Designing a minibinder against a DUF2240 family protein

How can a small helical protein grip a surface where oily side chains lie close to charged and polar ones? Burying the oily groups pays, but a polar group that loses its water needs a new partner. The surface here belongs to a DUF2240 family protein from Methanococcoides, and the binder has 63 residues. All structures and binding outcomes below are computed predictions, with no assay behind them.

Target sequence: MMDELSLVVVSPFKKSATSSLSIKDFEFSLSFDLKWMSPAQASKVRDQAIMSSLLKIDGGMLVLNMDADAIDVPAGFKPSADLFREKGNIEKIMDLLVTNGGISKKEVVSRINVKQDSLSGLVDAEVAAVLVAHEMGCDAGDLFDEIYQRVSGISD

Starting binder: SNERRERYIERMFKTIRLVEVALKRKLERAIEEGDENVEEIYEKALEVFGDVVEELEERLERQ

In silico complex, binder last:
Amino acid sequence: MMDELSLVVVSPFKKSATSSLSIKDFEFSLSFDLKWMSPAQASKVRDQAIMSSLLKIDGGMLVLNMDADAIDVPAGFKPSADLFREKGNIEKIMDLLVTNGGISKKEVVSRINVKQDSLSGLVDAEVAAVLVAHEMGCDAGDLFDEIYQRVSGISD
Amino acid sequence: SNERRERYIERMFKTIRLVEVALKRKLERAIEEGDENVEEIYEKALEVFGDVVEELEERLERQ
């Protein structure tokens, strides 16, 4: 059974009969055409799709990175509220490693576990994930600051 | 180039800071829980880590 994100992401491309859409057209399709979500939520879906390797960016366009003909979107399909659930930091950084690092989620988990073991289990998985990102040359950006604040105990 | 070296060093120290604060947090947690074995592990880890960072900083200043 295809996951919900895959069905959401493929729909704008199947509706337009294309494998490439501008960022603006993709987000507009999800928000104003299909009326499934707000424009802000459509931007989050775009980011989530890129981090999950369902889409890639090529020349400023979003290119579908899956076989749309193999996916059958059920009539009456609508995304559930779970699609918009806030992800934890470990989940976000793992998605970033898949998207920007070009490796499977299984391999990401493996590398994080290996890194954690090499540090004798002294740090938690999200810290180990940041170290893996650093080694792969993947910039965690604002996510690094979020993780740092959580680990340091500076937020509330 | 010097620019690439400087960015690499900057990222390295940011990562070092993250590990340091993670270890300090774990030590604080162990103290709160009263786990003396875990306290000793993290105290030693922080000591060794601090020595390594200090040596690294000194080497970079000499270059």
């Amino acid at each position: 059974m295809m996951d919900e994100l895959s069905l959401v992401v493929v729909s704008p491309f199947k509706k337009s009969a294309t494998s490439s859409l501008s960022i603006k057209d993709f987000e507009f399709s999800l928000s104003f055409d299909l009326k499934w979500m707000s424009p802000a939520q459509a931007s989050k879906v775009r980011d989530q799709a890129i981090m999950s390797s369902l889409l890639k960016i090529d020349g400023g366009m979003l290119v579908l990175n899956m076989d749309a003909d193999a996916i059958d979107v059920p009539a009456g399909f609508k995304p559930s509220a779970d699609l918009f659930r806030e992800k934890g930091n470990i989940e976000k950084i793992m998605d970033l490693l898949v998207t920007n690092g070009g490796i499977s989620k299984k391999e990401v988990v493996s590398r994080i576990n290996v890194k954690q073991d090499s540090l004798s289990g002294l740090v938690d998985a999200e810290v180990a994930a940041v170290l893996v990102a650093h080694e792969m040359g993947c910039d965690a950006g604002d996510l690094f600051d979020e993780i740092y604040q959580r680990v340091s105990g500076i937020s509330d | 180039s010097n620019e690439r070296r400087e960015r690499y060093i900057e990222r390295m120290f940011k990562t070092i800071r993250l590990v340091e604060v993670a270890l300090k947090r774990k030590l604080e947690r162990a103290i709160e829980e009263g786990d003396e074995n875990v306290e000793e592990i993290y105290e030693k880890a922080l000591e060794v880590f601090g020595d390594v960072v200090e040596e690294l900083e000194e080497r970079l200043e000499r270059q």

Each step mutates the working design, meaning the best binder so far, and is compared with it. Mutated residues always belong to the binder.

1. I41->F enlarges a helix 2 residue that only grazes target L122. Is the variant predicted to bind less or more avidly? Much less avidly, and it has no reliable pose on the target. The rigid ring may crowd the site or the binder's own core. The starting binder remains the working design.

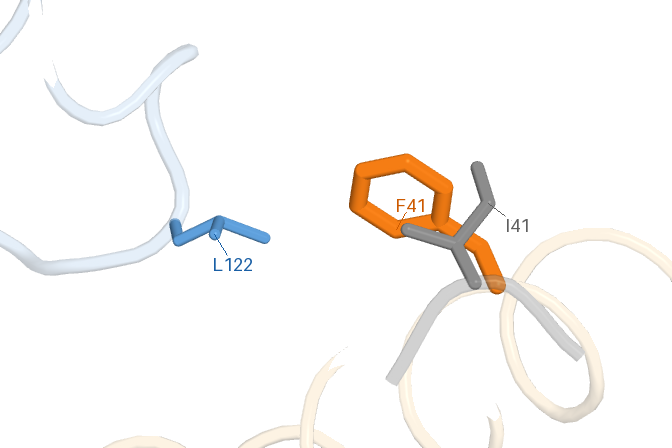
I41->F beside target L122, with the old side chain gray, the new one orange and target residues blue. Each close-up shows one of several predicted models, with close polar atoms joined by dashes; some don't hold up in repeat predictions, and the text doesn't count them.

2. L18, on helix 1, nestles among target V127, V130, F144, I147, Y148 and V151, while A45, on helix 2, brushes target L122. Suppose L18->I and A45->V were present. Would predicted binding be poorer? No, about as good as before. I18 keeps only F144, I147 and Y148, and V45 still brushes L122. Binder V21 gains target V151, while binder T15 loses target L131. Modest hydrophobic swaps seem tolerable, but neither is kept.

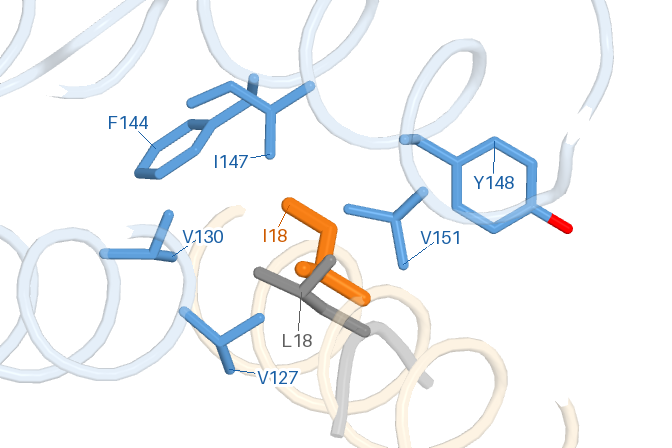
L18->I among target V127, V130, F144, I147, Y148 and V151.

3. K26, on helix 1, forms a salt bridge with target D124. Is K26->R an upgrade for predicted binding? No, it's a downgrade, with no dependable pose. Arginine preserves the charge, so its broader tip may be the difficulty. The mutation is dropped.

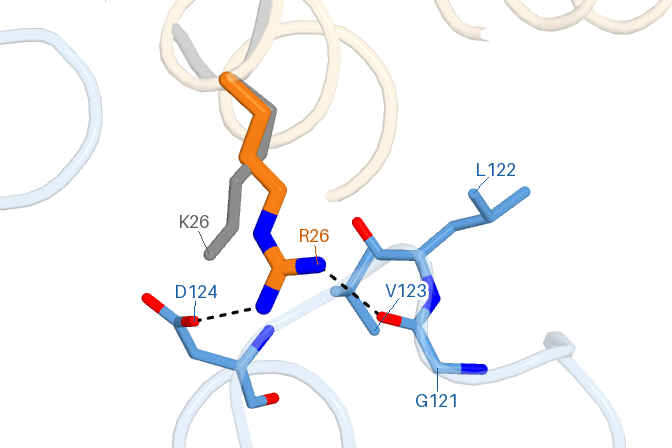
K26->R near target L122, V123 and D124.

4. L18->Y alters the leucine in the target's hydrophobic patch, and V19->Y alters its neighbor, which rests on target L131. Is modelled binding tightened or loosened? Greatly loosened, by the look of it, and the binder's placement becomes uncertain. These bulky rings with polar tips may not fit where compact aliphatic groups sat. Both are discarded.

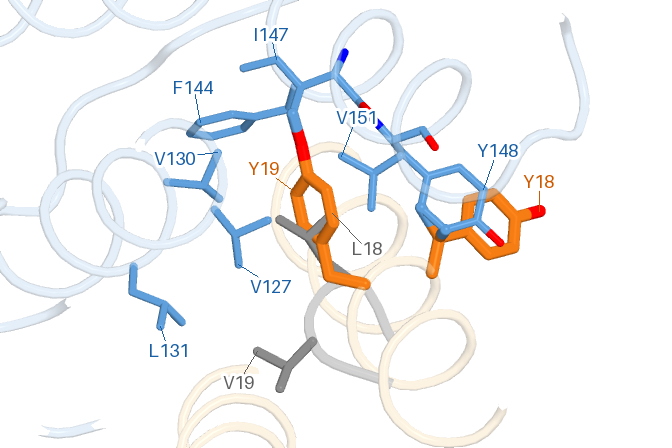
L18->Y and V19->Y with target V127, V130, L131, F144 and Y148.

5. L18->W puts a larger ring in that patch, and R25->D reverses the charge of a helix 1 residue that skims target V151. True or false: the variant is predicted to bind less tightly. True, and no trustworthy pose emerges. Tryptophan may be too big, though the charge reversal could also be responsible. Neither is kept.

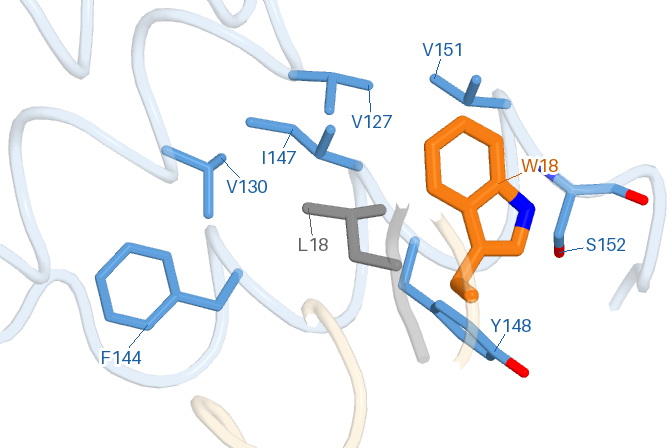
L18->W among target V127, V130, F144, I147, Y148 and V151.

6. R11->L replaces a helix 1 arginine that just reaches target H134, and K26->I replaces the lysine paired with target D124. Do they help or hurt predicted binding? They help greatly. L11 lightly touches H134 and target D139, while I26 packs against target L122. Binder L23 also gains L122, as binder Y42 loses its packing and backbone hydrogen bond there. Binder R7 forms a salt bridge with D139, and binder V21 meets target V151. Covering L122 from helix 1 may be worth more than the old salt bridge, but the mutations' shares cannot be separated. Both enter the working design.

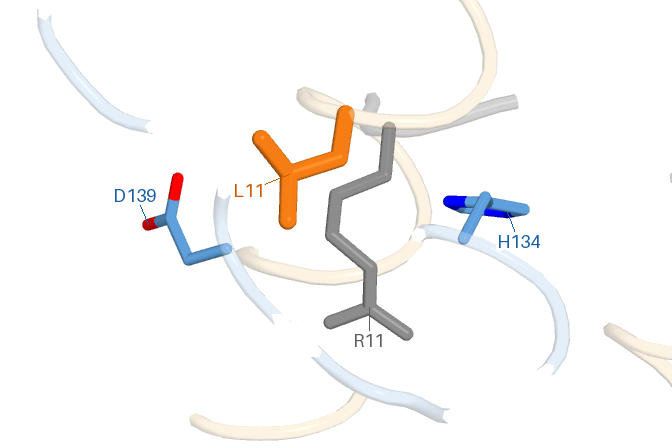
R11->L beside target H134 and D139.

7. On helix 2, E55 forms a salt bridge with target K115 but lies near the like charge of target E135, against which binder R59 packs. With E55->Q and R59->Y, is binding expected to be less or more avid? Less avid. Q55 hydrogen-bonds to K115, and Y59 packs on E135 and hydrogen-bonds to its backbone. Removing both charges may sacrifice more attraction than it relieves repulsion. The pair is set aside.

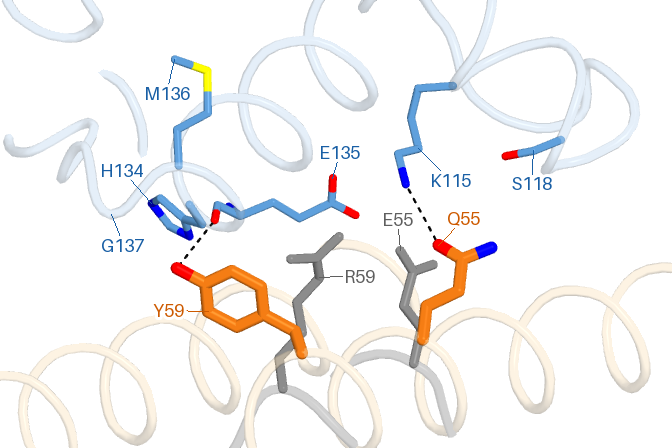
R59->Y and E55->Q near target K115, H134 and E135.

8. L11 grazes target H134 and D139, and L18 occupies the hydrophobic patch. Suppose L11->S and L18->W were present. Would the model make this a poorer binder? Yes, a far poorer one, lacking a convincing pose. Tryptophan's second poor showing suggests crowding, although serine also removes a leucine introduced in step 6. Both leucines stay.

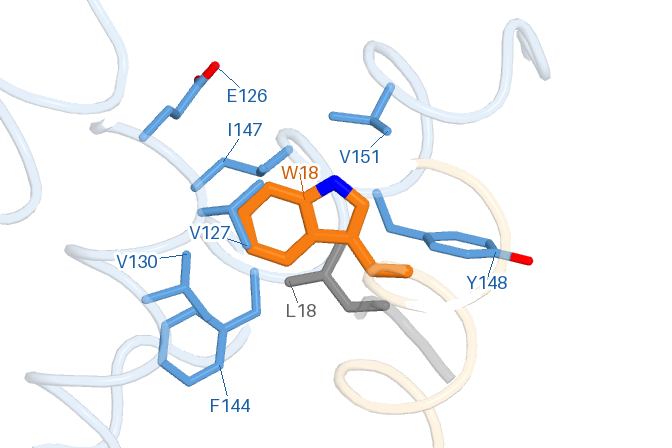
L18->W with target V127, V130, F144, I147 and Y148.

9. L18->Q puts an amide in the patch, and L23->V shortens a helix 1 residue lying against target L122. Is this a predicted upgrade? No, it's a steep downgrade, and the pose is unreliable. Glutamine probably finds few hydrogen-bond partners among the oily groups, and valine may fall short of L122. Neither is adopted.

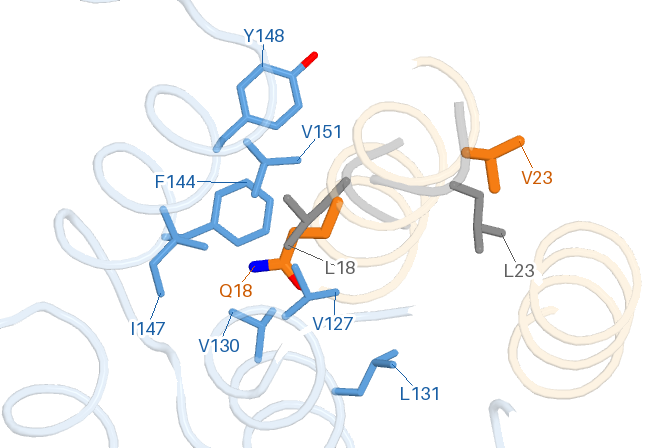
L18->Q and L23->V, laid onto the earlier design's pose, with target V127, V130, L131, F144 and Y148.

10. On helix 1, Y8 packs against and hydrogen-bonds to target H134, and R17 does the same with target Y148. With Y8->F and R17->Y, is computed binding tightened or loosened? Loosened, it appears. Y17 retains both kinds of contact, whereas F8 keeps only the packing. The missing hydroxyl is a plausible cause, but so is the lost arginine charge. The working design stands.

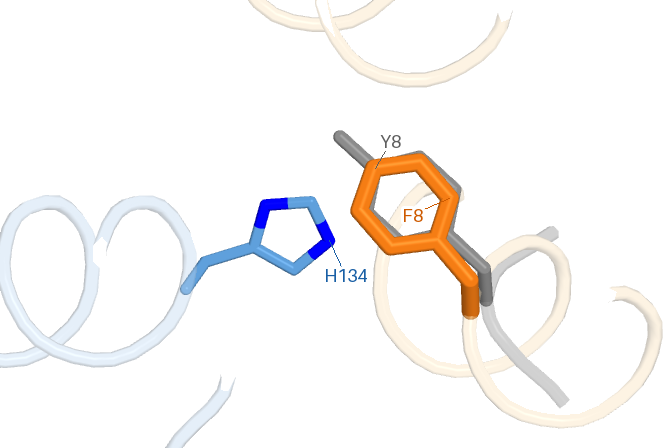
Y8->F beside target H134.

11. V48->W enlarges a helix 2 residue seated against target L119 and L122. True or false: predicted binding is less tight. True, by a wide margin. W48 touches L119 and target V123, leaving L122. Binder L11 and K14 gain packing around target H134, but binder L23 loses L122, L18 loses target I147, and R7 loses its salt bridge with target D139. The ring seems to wedge the binder out of position, and V48 stays.

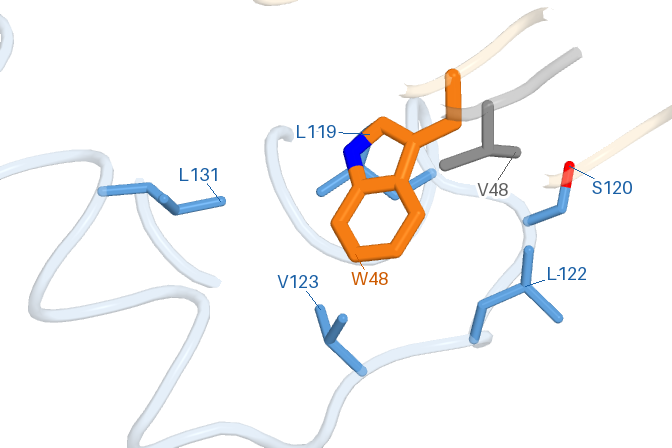
V48->W among target L119, L122, V123 and L131.

12. R25 packs against target V151 and hydrogen-bonds to its backbone, while R59 lies against target E135. Do R25->Y and R59->V help or hurt in the prediction? They hurt badly. Y25 shifts to target I154, and V59 scarcely reaches target H134 and E135. New packing by binder L11 on H134 and binder V52 on target L131 evidently cannot compensate. Long polar side chains may suit these edges better, and both arginines remain.

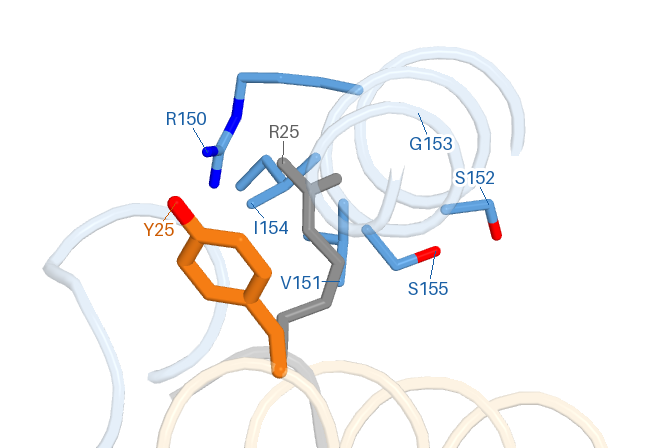
R25->Y near target V151, S152 and I154.

13. L18->R brings a charge to the hydrophobic patch, and E55->G removes the side chain paired with target K115. Is the variant predicted to bind less or more avidly? Far less avidly, with no credible pose. Burying arginine is probably costly, and glycine may weaken helix 2 besides forfeiting the salt bridge. Both are dropped.

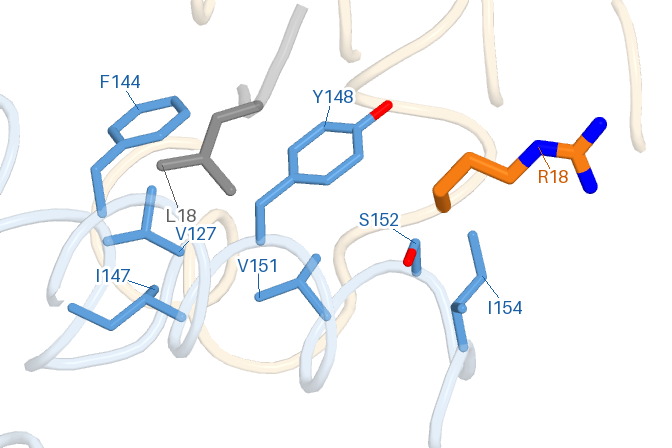
L18->R, laid onto the earlier design's pose, with target V127, F144, I147, Y148 and V151.

14. R17 packs against and hydrogen-bonds to target Y148, and L23 touches target L122. Suppose R17->E and L23->F were present. Would expected binding be poorer? Yes, poorer. E17 keeps those contacts and F23 adds target V123, but binder K44 loses a hydrogen bond to target S120, and binder V52 leaves target L119. The ring may nudge helix 2 away, or the reversed charge may matter. Neither is kept.

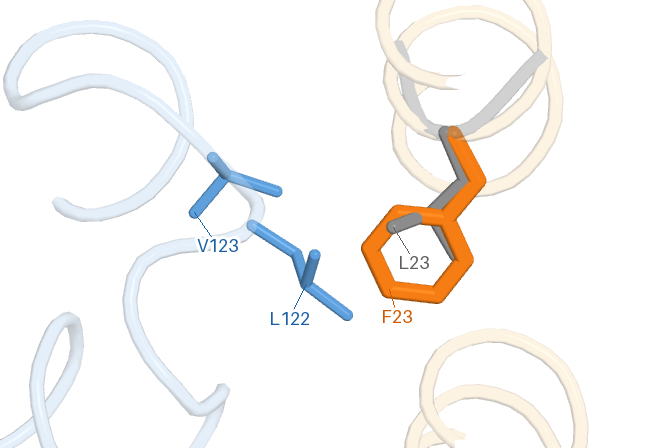
L23->F beside target L122 and V123.

15. L56, on helix 2, packs against target H134. Is L56->Q an upgrade for predicted binding? Yes, it's an upgrade. Q56 makes no lasting target contact, but binder L11 now packs against H134 and target G137 and forms a backbone hydrogen bond with H134. Meanwhile binder L18 loses target I147 and V151, and K44 loses its hydrogen bond to target S120. Removing the leucine may let helix 1 settle against H134. The mutation joins the working design.

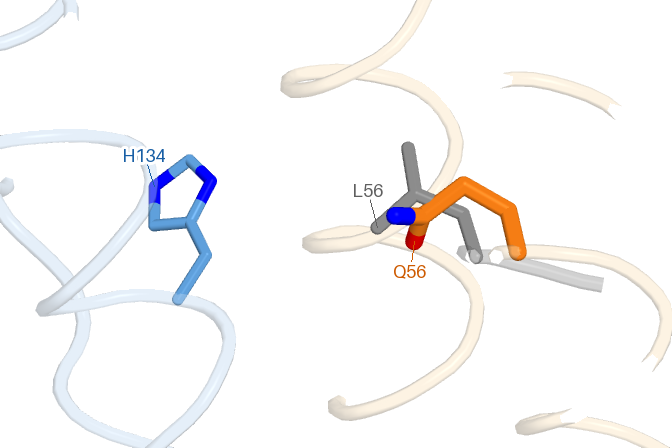
L56->Q beside target H134.

16. L18 now contacts target V127, V130, F144 and Y148, and A45 brushes target L122. With L18->E and A45->L, is predicted binding tightened or loosened? Sharply loosened, it seems, with no well-defined pose. A buried carboxylate is the likely problem, although the larger residue at 45 could contribute. Both are discarded.

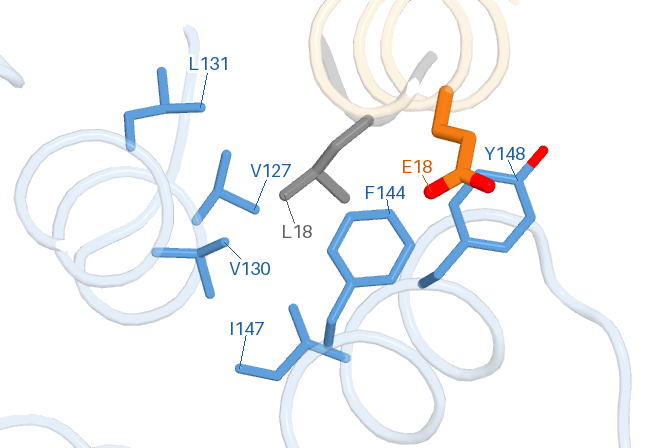
L18->E, laid onto the earlier design's pose, with target V127, V130, L131, F144 and Y148.

17. On helix 1, K14 packs against target H134 and F144 and forms a salt bridge with target D139. T15 touches target L131 and hydrogen-bonds to H134. True or false: K14->R with T15->V is predicted to bind less tightly. False; binding is roughly equal. R14 keeps F144 and pairs with target D145 instead, while V15 packs against L131 and H134. Binder Y8 gains packing on H134 and L18 regains target I147 and V151, but L11 loses its gains from step 15. The trades apparently cancel, and the working design is unchanged.

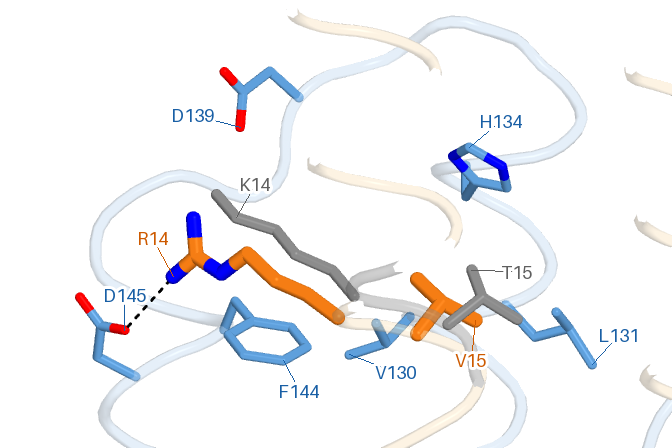
T15->V and K14->R with target L131, H134, D139, F144 and D145.

18. R7, on helix 1, now only grazes target G137 and D139, while R59 packs against target E135 and forms a salt bridge with it. Do R7->L and R59->Q help or hurt modelled binding? They help. L7 packs against G137, Q59 hydrogen-bonds to the backbone of E135, and binder Y8 gains a hydrogen bond to the backbone of G137. A closer fit along this stretch may outweigh the salt bridge, though neither mutation is tested alone. Both are carried forward.

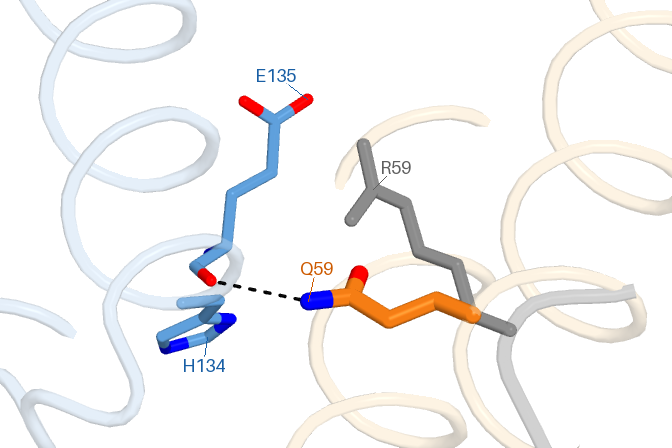
R59->Q beside target H134 and E135.

19. L46->Q and D51->N change helix 2 residues that have no steady target contact. Is the variant expected to bind less or more avidly? About equally avidly. Neither new side chain engages the target, which probably explains the indifference. They are not adopted.

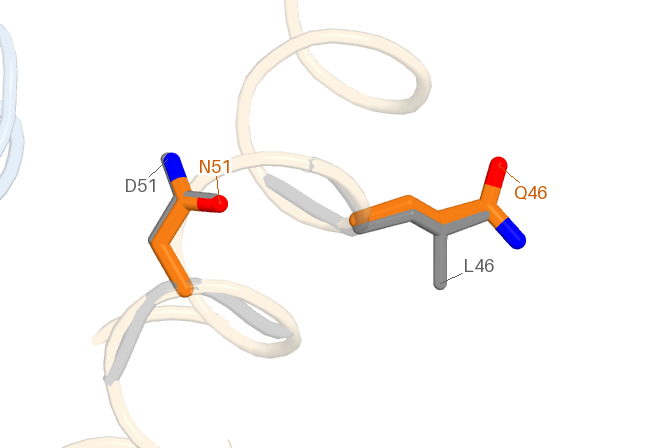
L46->Q and D51->N, with no target residue close enough to be drawn.

The best design overall comes from step 18 and carries R7->L, R11->L, K26->I, L56->Q and R59->Q. It is predicted to bind far better than the starting binder, with a confidently modelled interface.

Final binder: SNERRELYIELMFKTIRLVEVALKRILERAIEEGDENVEEIYEKALEVFGDVVEEQEEQLERQ

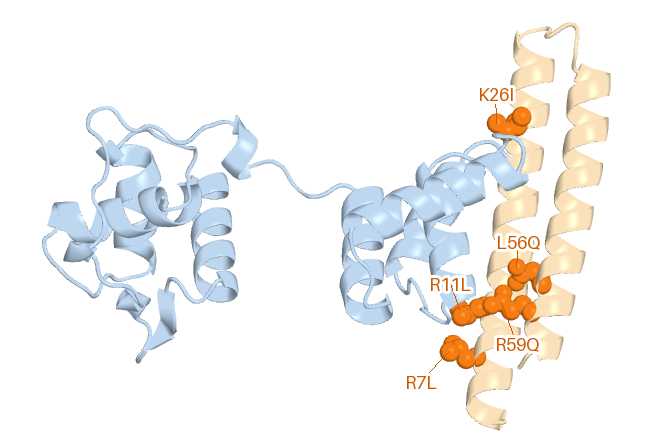
The whole final complex, with the target pale blue, the binder pale orange and side chains that differ from the start as orange spheres.

What does this target want from a binder? The predictions favor a medium-sized aliphatic residue at binder position 18, facing target V127, V130, F144 and Y148. Leucine serves and isoleucine appears tolerable. Every variant with an aromatic, polar or charged residue there fares worse, although each carries a second mutation. Nearby, binder V19 covers target L131, V21 meets target Y148, and R17 hydrogen-bonds to that tyrosine.

Around target L119 and L122, the predictions favor aliphatic side chains such as binder L23, I26 and V48. Aromatic bulk at binder positions 41 and 48 is best avoided, as is arginine at 26.

Along target H134 to D139, the favored design mixes packing from binder L7 and L11 with hydrogen bonds from Y8, T15 and Q59 and a salt bridge from K14. At binder position 56, the predictions prefer a glutamine that stays clear of the target to a leucine touching H134. Throughout, they favor the fit of the whole interface over preserving any one contact.